# Minibinder variants against a clostridial Stage 0 sporulation protein A homolog

Target, a Stage 0 sporulation protein A homolog from Clostridia: MENPEQNAPLVLIVEDNPANMRLVCDLLHVHGFRILRAFNALEALKIIRHNPPDLILIDISLKGMDGLSLVKLLKTNPATKNIPIIALTAHAMKQTEEDAYAAGCQGFIVKPINTRSFPSQLREFLSGKHSK

Starting binder: SAAIQRRLDEYVEAVPGLLAENPNRSPLEVDVEYYVRSAEELYEEFRREHEERGGLLSPEEFEAAFERLAAEFAARMQDAMIAGLEEEARRRQ

In silico complex, binder last:
């Protein structure tokens, strides 16, 4: 089943903090992901339009409501609505999780990420097999 | 299509007032809220026109026409949104 030809999944990370961005990028890179980086929602929109990724990680703590607004926009567009979107946040409040799913996220992960499980969590979303 | 152009024209006309009425909200949030509502209205109008005309399209033809409509609307509206957001960012520098 597995093809020796490897087509590494392309992941867009939307995160405005450079240290947080580096952490996630380094982790996913060593686990065989290709990475696109956006430090704000406008940059993410321009990247997605030019080079649509296989999965999007959005820190929903982005400036104001820009993280959830970006999710809502992408889920309304037929060209991007099927791209899995996973919310990342430092805020573990129940309302934040509910808002992320209501906007259309397929997953919600509270930081700090679990470095052992995080890469496989993303691969499950890419395969269409979700855990919450 | 003429419905998409009409809604695009309405968006362009409305944006300055919407931003002025919502000075404490990010421009992206305001834009996306407008876009989602406009898209829902466009899609509902399209579905109703199909039903009122006795379903001239097969289910497969309807889905293809709907996907084409939604894709055109999304592309044109998001182009306008990106251009406006870039202009606003440039102006603030």
């Amino acid at each position: 089943m597995e093809n020796p030809e490897q087509n590494a999944p392309l992941v867009l990370i939307v995160e405005d903090n450079p240290a947080n961005m580096r952490l996630v990028c380094d982790l996913l890179h060593v686990h065989g992901f290709r990475i696109l980086r956006a430090f704000n929602a406008l940059e993410a929109l321009k990247i997605i339009r030019h080079n649509p990724p296989d999965l999007i990680l959005i820190d929903i703590s982005l400036k104001g409501m820009d993280g959830l607004s970006l999710v809502k926009l992408l889920k309304t567009n037929p060209a991007t609505k099927n791209i899995p979107i996973i919310a990342l946040t430092a805020h573990a409040m129940k309302q934040t999780e509910e808002d992320a799913y209501a906007a259309g996220c397929q997953g919600f992960i509270v930081k700090p990420i679990n470095t052992r499980s995080f890469p496989s969590q993303l691969r499950e979303f890419l395969s269409g097999k979700h855990s919450k | 299509s003429a419905a998409i152009q009409r809604r695009l024209d309405e968006y362009v006309e409305a944006v300055p007032g919407l931003l002025a009425e919502n000075p404490n909200r990010s421009p992206l949030e305001v834009d996306v809220e407008y876009y989602v509502r406009s898209a829902e209205e466009l899609y509902e109008e399209f579905r109703r026109e199909h039903e009122e005309r006795g379903g001239l399209l097969s289910p497969e033809e309807f889905e293809a026409a709907f996907e084409r409509l939604a894709a055109e609307f999304a592309a044109r509206m998001q182009d306008a949104m990106i251009a406006g957001l870039e202009e606003e960012a440039r102006r603030r520098q």

All structures and binding outcomes here are computed predictions, not experimental measurements.

## 1. I82S

Ile82, in the binder's third helix, rests against the target's Leu42, Leu45 and Lys46. Against the target, I82S is predicted to make for a far worse binder, and the starting design remains the running best. The variant has no reliable bound position. Serine is probably too small and polar to cover the leucines.

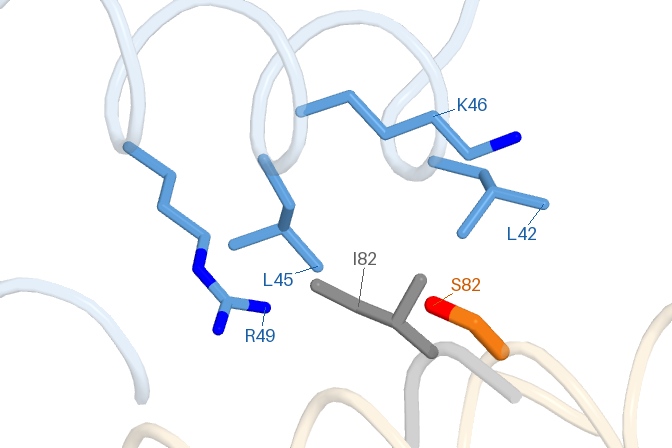
Close-up of I82S, with the old side chain in gray, the new one in orange, and target residues Leu42, Leu45, Lys46 and Arg49 in blue. These views use one predicted model apiece and draw its polar contacts as dashes; some don't hold up in repeat predictions, and the text doesn't count them.

## 2. E72D

The binder's Glu72, also in helix 3, has no lasting contact with the target. As a variant of the running best, E72D is a weaker binder in the model and is dropped. Aspartate makes no steady contact either, while binder Glu29 and Glu67 lose touch with target Met65 and Lys81, respectively. The effect seems indirect, perhaps because aspartate favors a helix less than glutamate does.

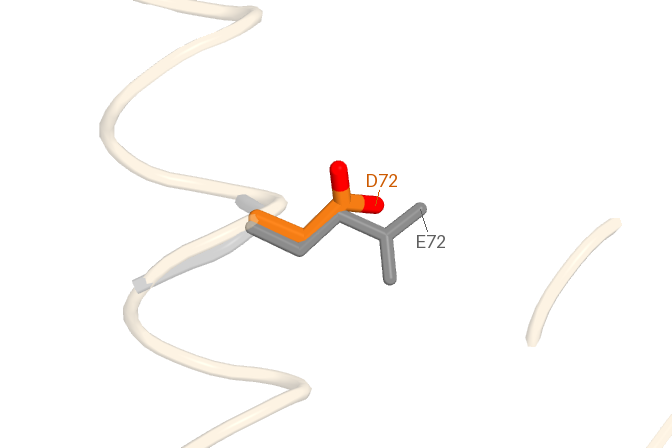
Close-up of E72D, with no target residue near enough to draw.

## 3. Y43F

Tyr43, in binder helix 2, only brushes the target's Thr76. Carrying Y43F, the binder is expected to attach less firmly, so tyrosine stays. Phenylalanine has no steady partner on the target, and the same binder Glu29 and Glu67 contacts disappear. The local contacts do not explain why the hydroxyl matters.

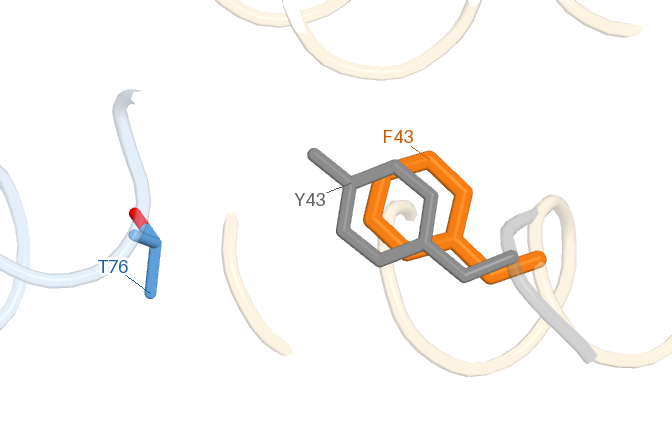
Close-up of Y43F with target Thr76.

## 4. I82W

This swap puts tryptophan in place of the binder isoleucine that meets target Leu42, Leu45 and Lys46. The variant's affinity is estimated to be far lower than that of the running best, and it is set aside. No dependable complex emerges. Taken with the serine result, this suggests that the site needs a close fit as well as a nonpolar side chain.

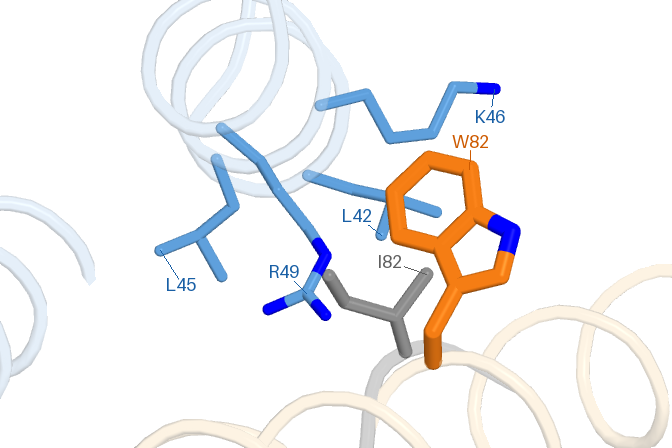
I82W laid onto the earlier design's pose, with target Leu42, Leu45, Lys46 and Arg49.

## 5. E29D

Glu29, in binder helix 2, lies against the target's Met65. E29D makes for an essentially unchanged binder in the prediction and is not adopted. Aspartate keeps that contact and hydrogen-bonds to target Ser69, but sits near the like-charged target Asp66. The new bond and the repulsion may cancel.

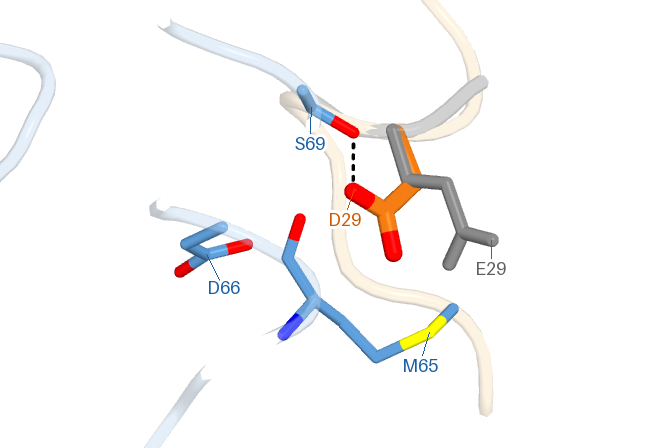
Close-up of E29D with target Met65, Asp66 and Ser69.

## 6. E86W

The binder's Glu86 touches target Leu42 and forms a salt bridge with target Lys46. E86W is computed to be a weaker binder than the running best and is discarded. Tryptophan leans on both residues but cannot pair with the lysine's charge, and binder Glu29 loses target Met65. Nonpolar bulk apparently does not make up for the salt bridge.

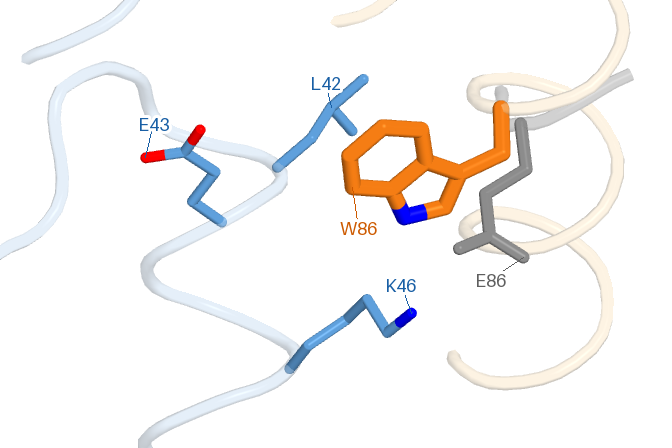
Close-up of E86W with target Leu42, Glu43 and Lys46.

## 7. E67D

Glu67, in binder helix 3, forms a salt bridge with Lys81 in a target loop. Carrying E67D, the binder is predicted to attach more firmly, and this variant becomes the running best. Aspartate keeps the bridge and also settles against target Pro78. The shorter side chain may fit the loop more snugly while offering the same charge.

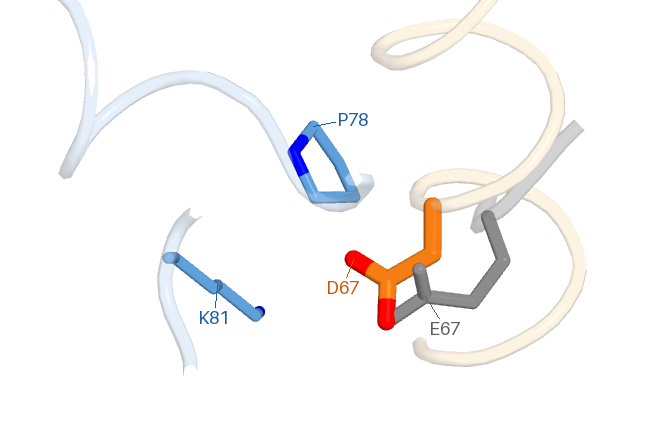
Close-up of E67D with target Pro78 and Lys81.

## 8. L28F and A89E

Leu28, in binder helix 2, touches target Asp66 and Ser69, while binder Ala89 has no steady partner. The variant's affinity is estimated to be higher than that of the running best, so both swaps are carried forward. Phe28 keeps the old contacts and reaches target Ala41, Leu42 and Leu70. Glu89 only grazes Leu42, which binder Glu86 no longer touches. The ring plausibly fills a nonpolar hollow between target helices, though the paired swaps cannot be credited separately.

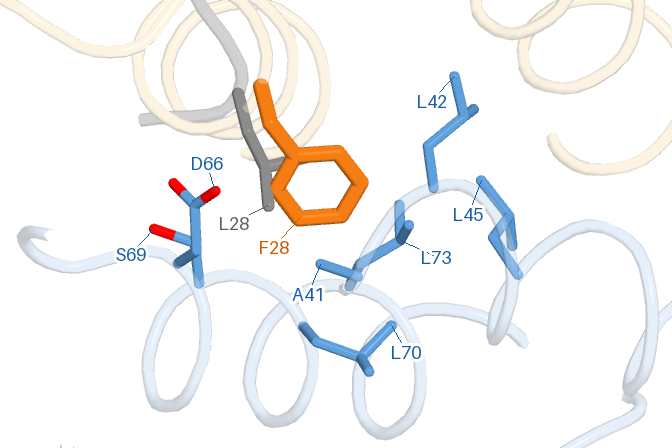
Close-up of L28F with target Ala41, Leu42, Leu45, Asp66, Ser69, Leu70 and Leu73.

## 9. D67S and E89Q

The binder's Asp67 meets target Pro78 and Lys81, and its Glu89 grazes target Leu42. Together, D67S and E89Q make for about the same predicted binding, and neither is kept. Ser67 gives up the salt bridge and only skims Pro78, while Gln89 still grazes Leu42. The bridge may be dispensable in this design, unless the other swap offsets its loss.

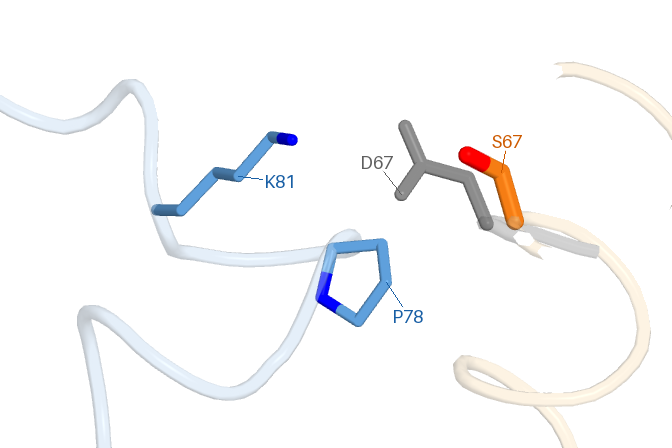
Close-up of D67S with target Pro78 and Lys81.

## 10. A71S

Ala71, in binder helix 3, lightly touches the target's Pro78. A71S is modelled as a roughly equally effective binder, and alanine stays. Serine brushes target Asn77 and Ala79 instead. The backbone of binder Ala75 gains a hydrogen bond to target Arg49, while binder Gln78 loses target Leu73, changes that seem to balance.

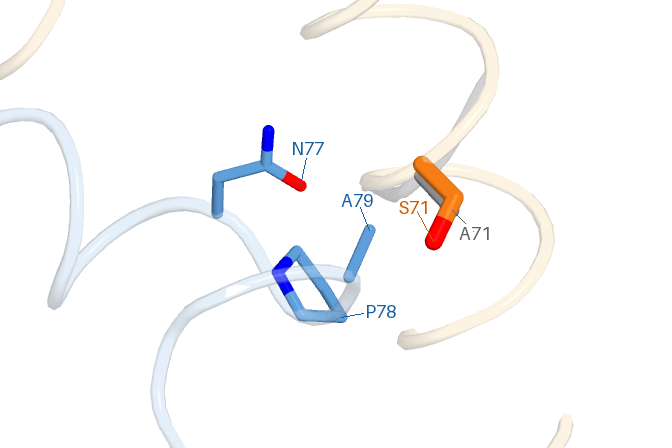
Close-up of A71S with target Asn77, Pro78 and Ala79.

## 11. D79N

The binder's Asp79 forms a salt bridge with the target's Arg49. Carrying D79N, the binder should attach with about equal firmness according to the model, and the running best stands. Asparagine hydrogen-bonds to the arginine, and binder Val36 picks up target Lys72. A neutral polar partner appears to be enough for Arg49.

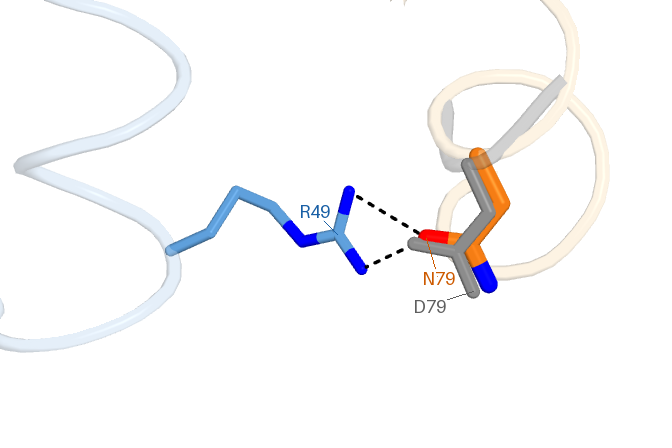
Close-up of D79N with target Arg49.

## 12. A70Y and I82W

Binder Ala70 sits against target Pro78, and binder Ile82 against target Leu42, Leu45 and Lys46. The variant's affinity is estimated to be far lower than that of the running best, and both swaps are dropped.

Tyr70 lies along target Thr76, Asn77 and Pro78 and hydrogen-bonds to Thr76, including its backbone. Trp82 keeps Leu42 and Lys46 but misses Leu45. Binder Val36 gains Thr76, while binder Tyr35, Asp67 and Ala74 lose Thr76, Lys81 and Asn77, respectively. The bulky pair may shift the binder's seating. I82W alone was very damaging earlier, so the effect of A70Y is unclear.

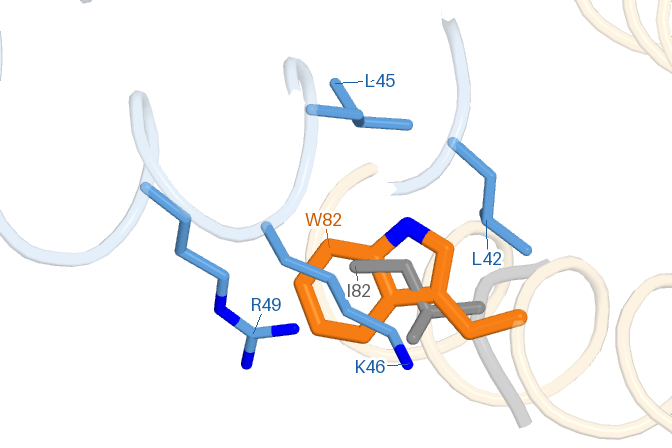
Close-up of I82W with target Leu42, Leu45, Lys46 and Arg49.

## 13. A74K

Ala74, in binder helix 3, lies against the target's Asn77. A74K is predicted to make for a far worse binder and is not kept. The model cannot place the variant with confidence. Most likely there is no room for a long, charged side chain where a methyl group sat.

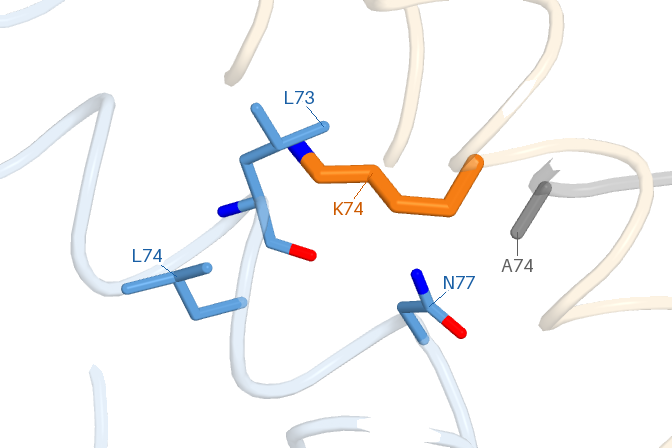
A74K laid onto the earlier design's pose, with target Leu73, Leu74 and Asn77.

## 14. F28Y and D79A

Binder Phe28 contacts target Ala41, Leu42, Asp66, Ser69 and Leu70, and binder Asp79 pairs with target Arg49. With F28Y and D79A, the variant is computed to be a much weaker binder, and the running best stands. Its bound position is uncertain. Either a hydroxyl among nonpolar residues or the loss of the arginine's partner could be responsible.

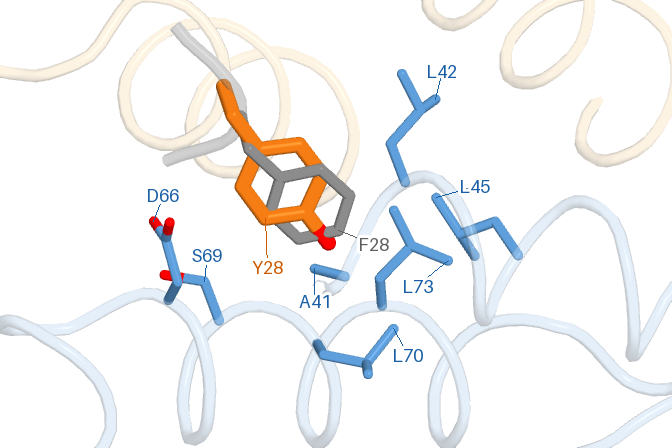
Close-up of F28Y with target Ala41, Leu42, Leu45, Asp66, Ser69, Leu70 and Leu73.

## 15. E89K

Glu89, near the end of binder helix 3, has only glancing contact with target Leu42. Carrying E89K, the binder is expected to attach about as firmly, and glutamate is retained. Lysine makes no steady contact. Tolerance of a charge reversal suggests that this position contributes little, which points toward L28F as the likelier source of the gain in variant 8.

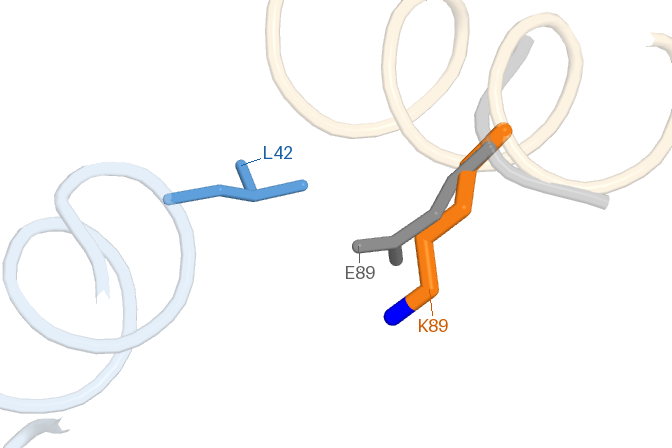
Close-up of E89K with target Leu42.

## 16. F28Y

On its own, this swap adds a hydroxyl to the binder ring that sits among target Ala41, Leu42, Asp66, Ser69 and Leu70. The variant's affinity is estimated to be far lower than that of the running best, so phenylalanine stays. Tyrosine touches the same residues, though binder Tyr35 loses target Thr76. The likely cost is burying a polar group without a hydrogen-bond partner. This swap could account for variant 14 by itself, leaving the effect of D79A unknown.

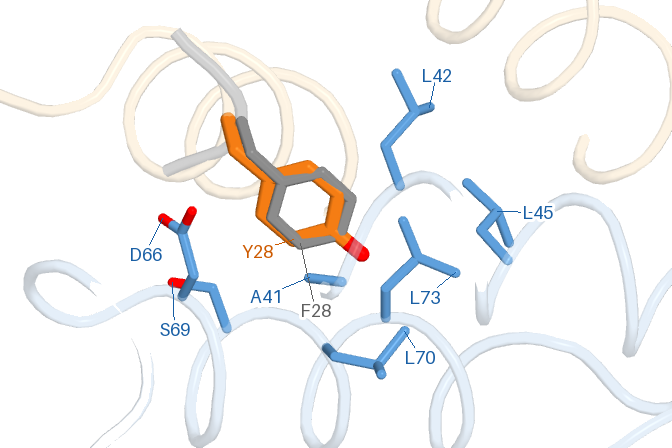
Close-up of F28Y as a single swap, with target Ala41, Leu42, Leu45, Asp66, Ser69, Leu70 and Leu73.

## 17. V32H and E89V

Val32, in binder helix 2, sits against target Ser69 and Leu73, while binder Glu89 grazes target Leu42. V32H with E89V makes for a far worse binder in the prediction, and neither is adopted. No trustworthy bound arrangement is found. Since position 89 tolerates other swaps, the larger, more polar histidine beside Leu73 is the main suspect, though it is not tested alone.

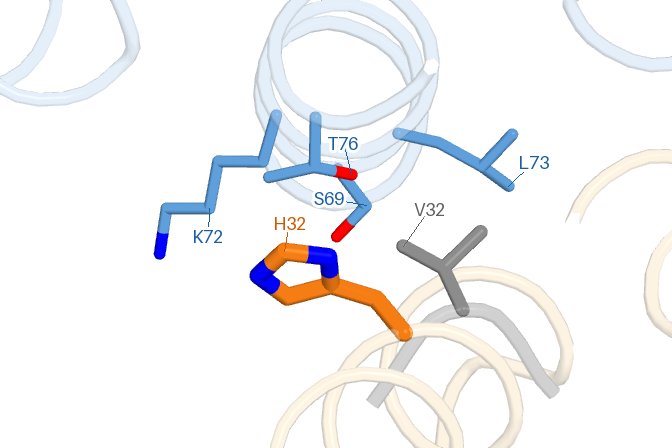
Close-up of V32H with target Ser69, Lys72, Leu73 and Thr76.

## 18. V32Y and Q78D

The binder's Val32 and Gln78 both touch target Leu73, and Val32 also meets target Ser69. With V32Y and Q78D, the variant is predicted to be a much weaker binder and is discarded. It has no well-defined place on the target. Tyrosine may crowd the interface, aspartate may put a charge against the leucine, or both.

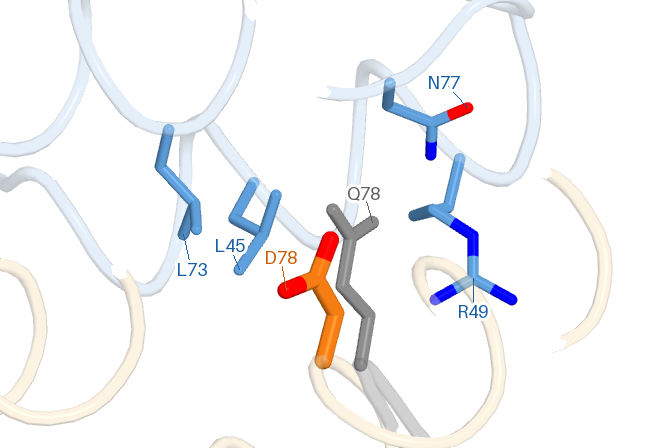
Close-up of Q78D with target Leu45, Arg49, Leu73 and Asn77.

## The overall best design

The best design is variant 8, which carries L28F, E67D and A89E. It is predicted to bind far better than the starting design, with a confidently modelled interface.

Final binder: SAAIQRRLDEYVEAVPGLLAENPNRSPFEVDVEYYVRSAEELYEEFRREHEERGGLLSPEEFEAAFDRLAAEFAARMQDAMIAGLEEEERRRQ

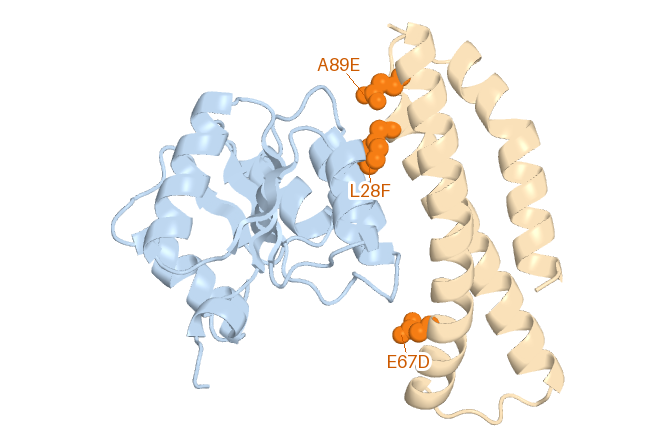
The whole final complex, with the target in pale blue, the binder in pale orange and the side chains that differ from the start as orange spheres.

## What this target wants from a binder

The predictions favor closely fitted side chains over the target's helical patch of Leu42, Leu45, Leu70 and Leu73. On the binder, that means phenylalanine at 28 and a medium-sized nonpolar residue such as isoleucine at 82. Val32 and Ala74 appear to need to stay small, although the evidence for Val32 comes from paired swaps. Binder Tyr35, Gln78 and Met81 also cover target Leu73, and binder Leu85 covers target Leu42.

Around this patch, the predictions favor acidic or polar partners for the target's basic residues: binder Glu86 for Lys46, aspartate or asparagine at 79 for Arg49, and aspartate over glutamate at 67 for Lys81, though that last bridge may not be essential. Binder positions 29, 71 and 89 tolerate the single swaps tried.

The swaps to avoid, by these predictions, are tyrosine at 28, serine or tryptophan at 82, lysine at 74, tryptophan at 86 and probably bulky rings at 32. Binder Tyr43 and Glu72 are also best retained, since even conservative swaps there weaken predicted binding despite little or no direct contact.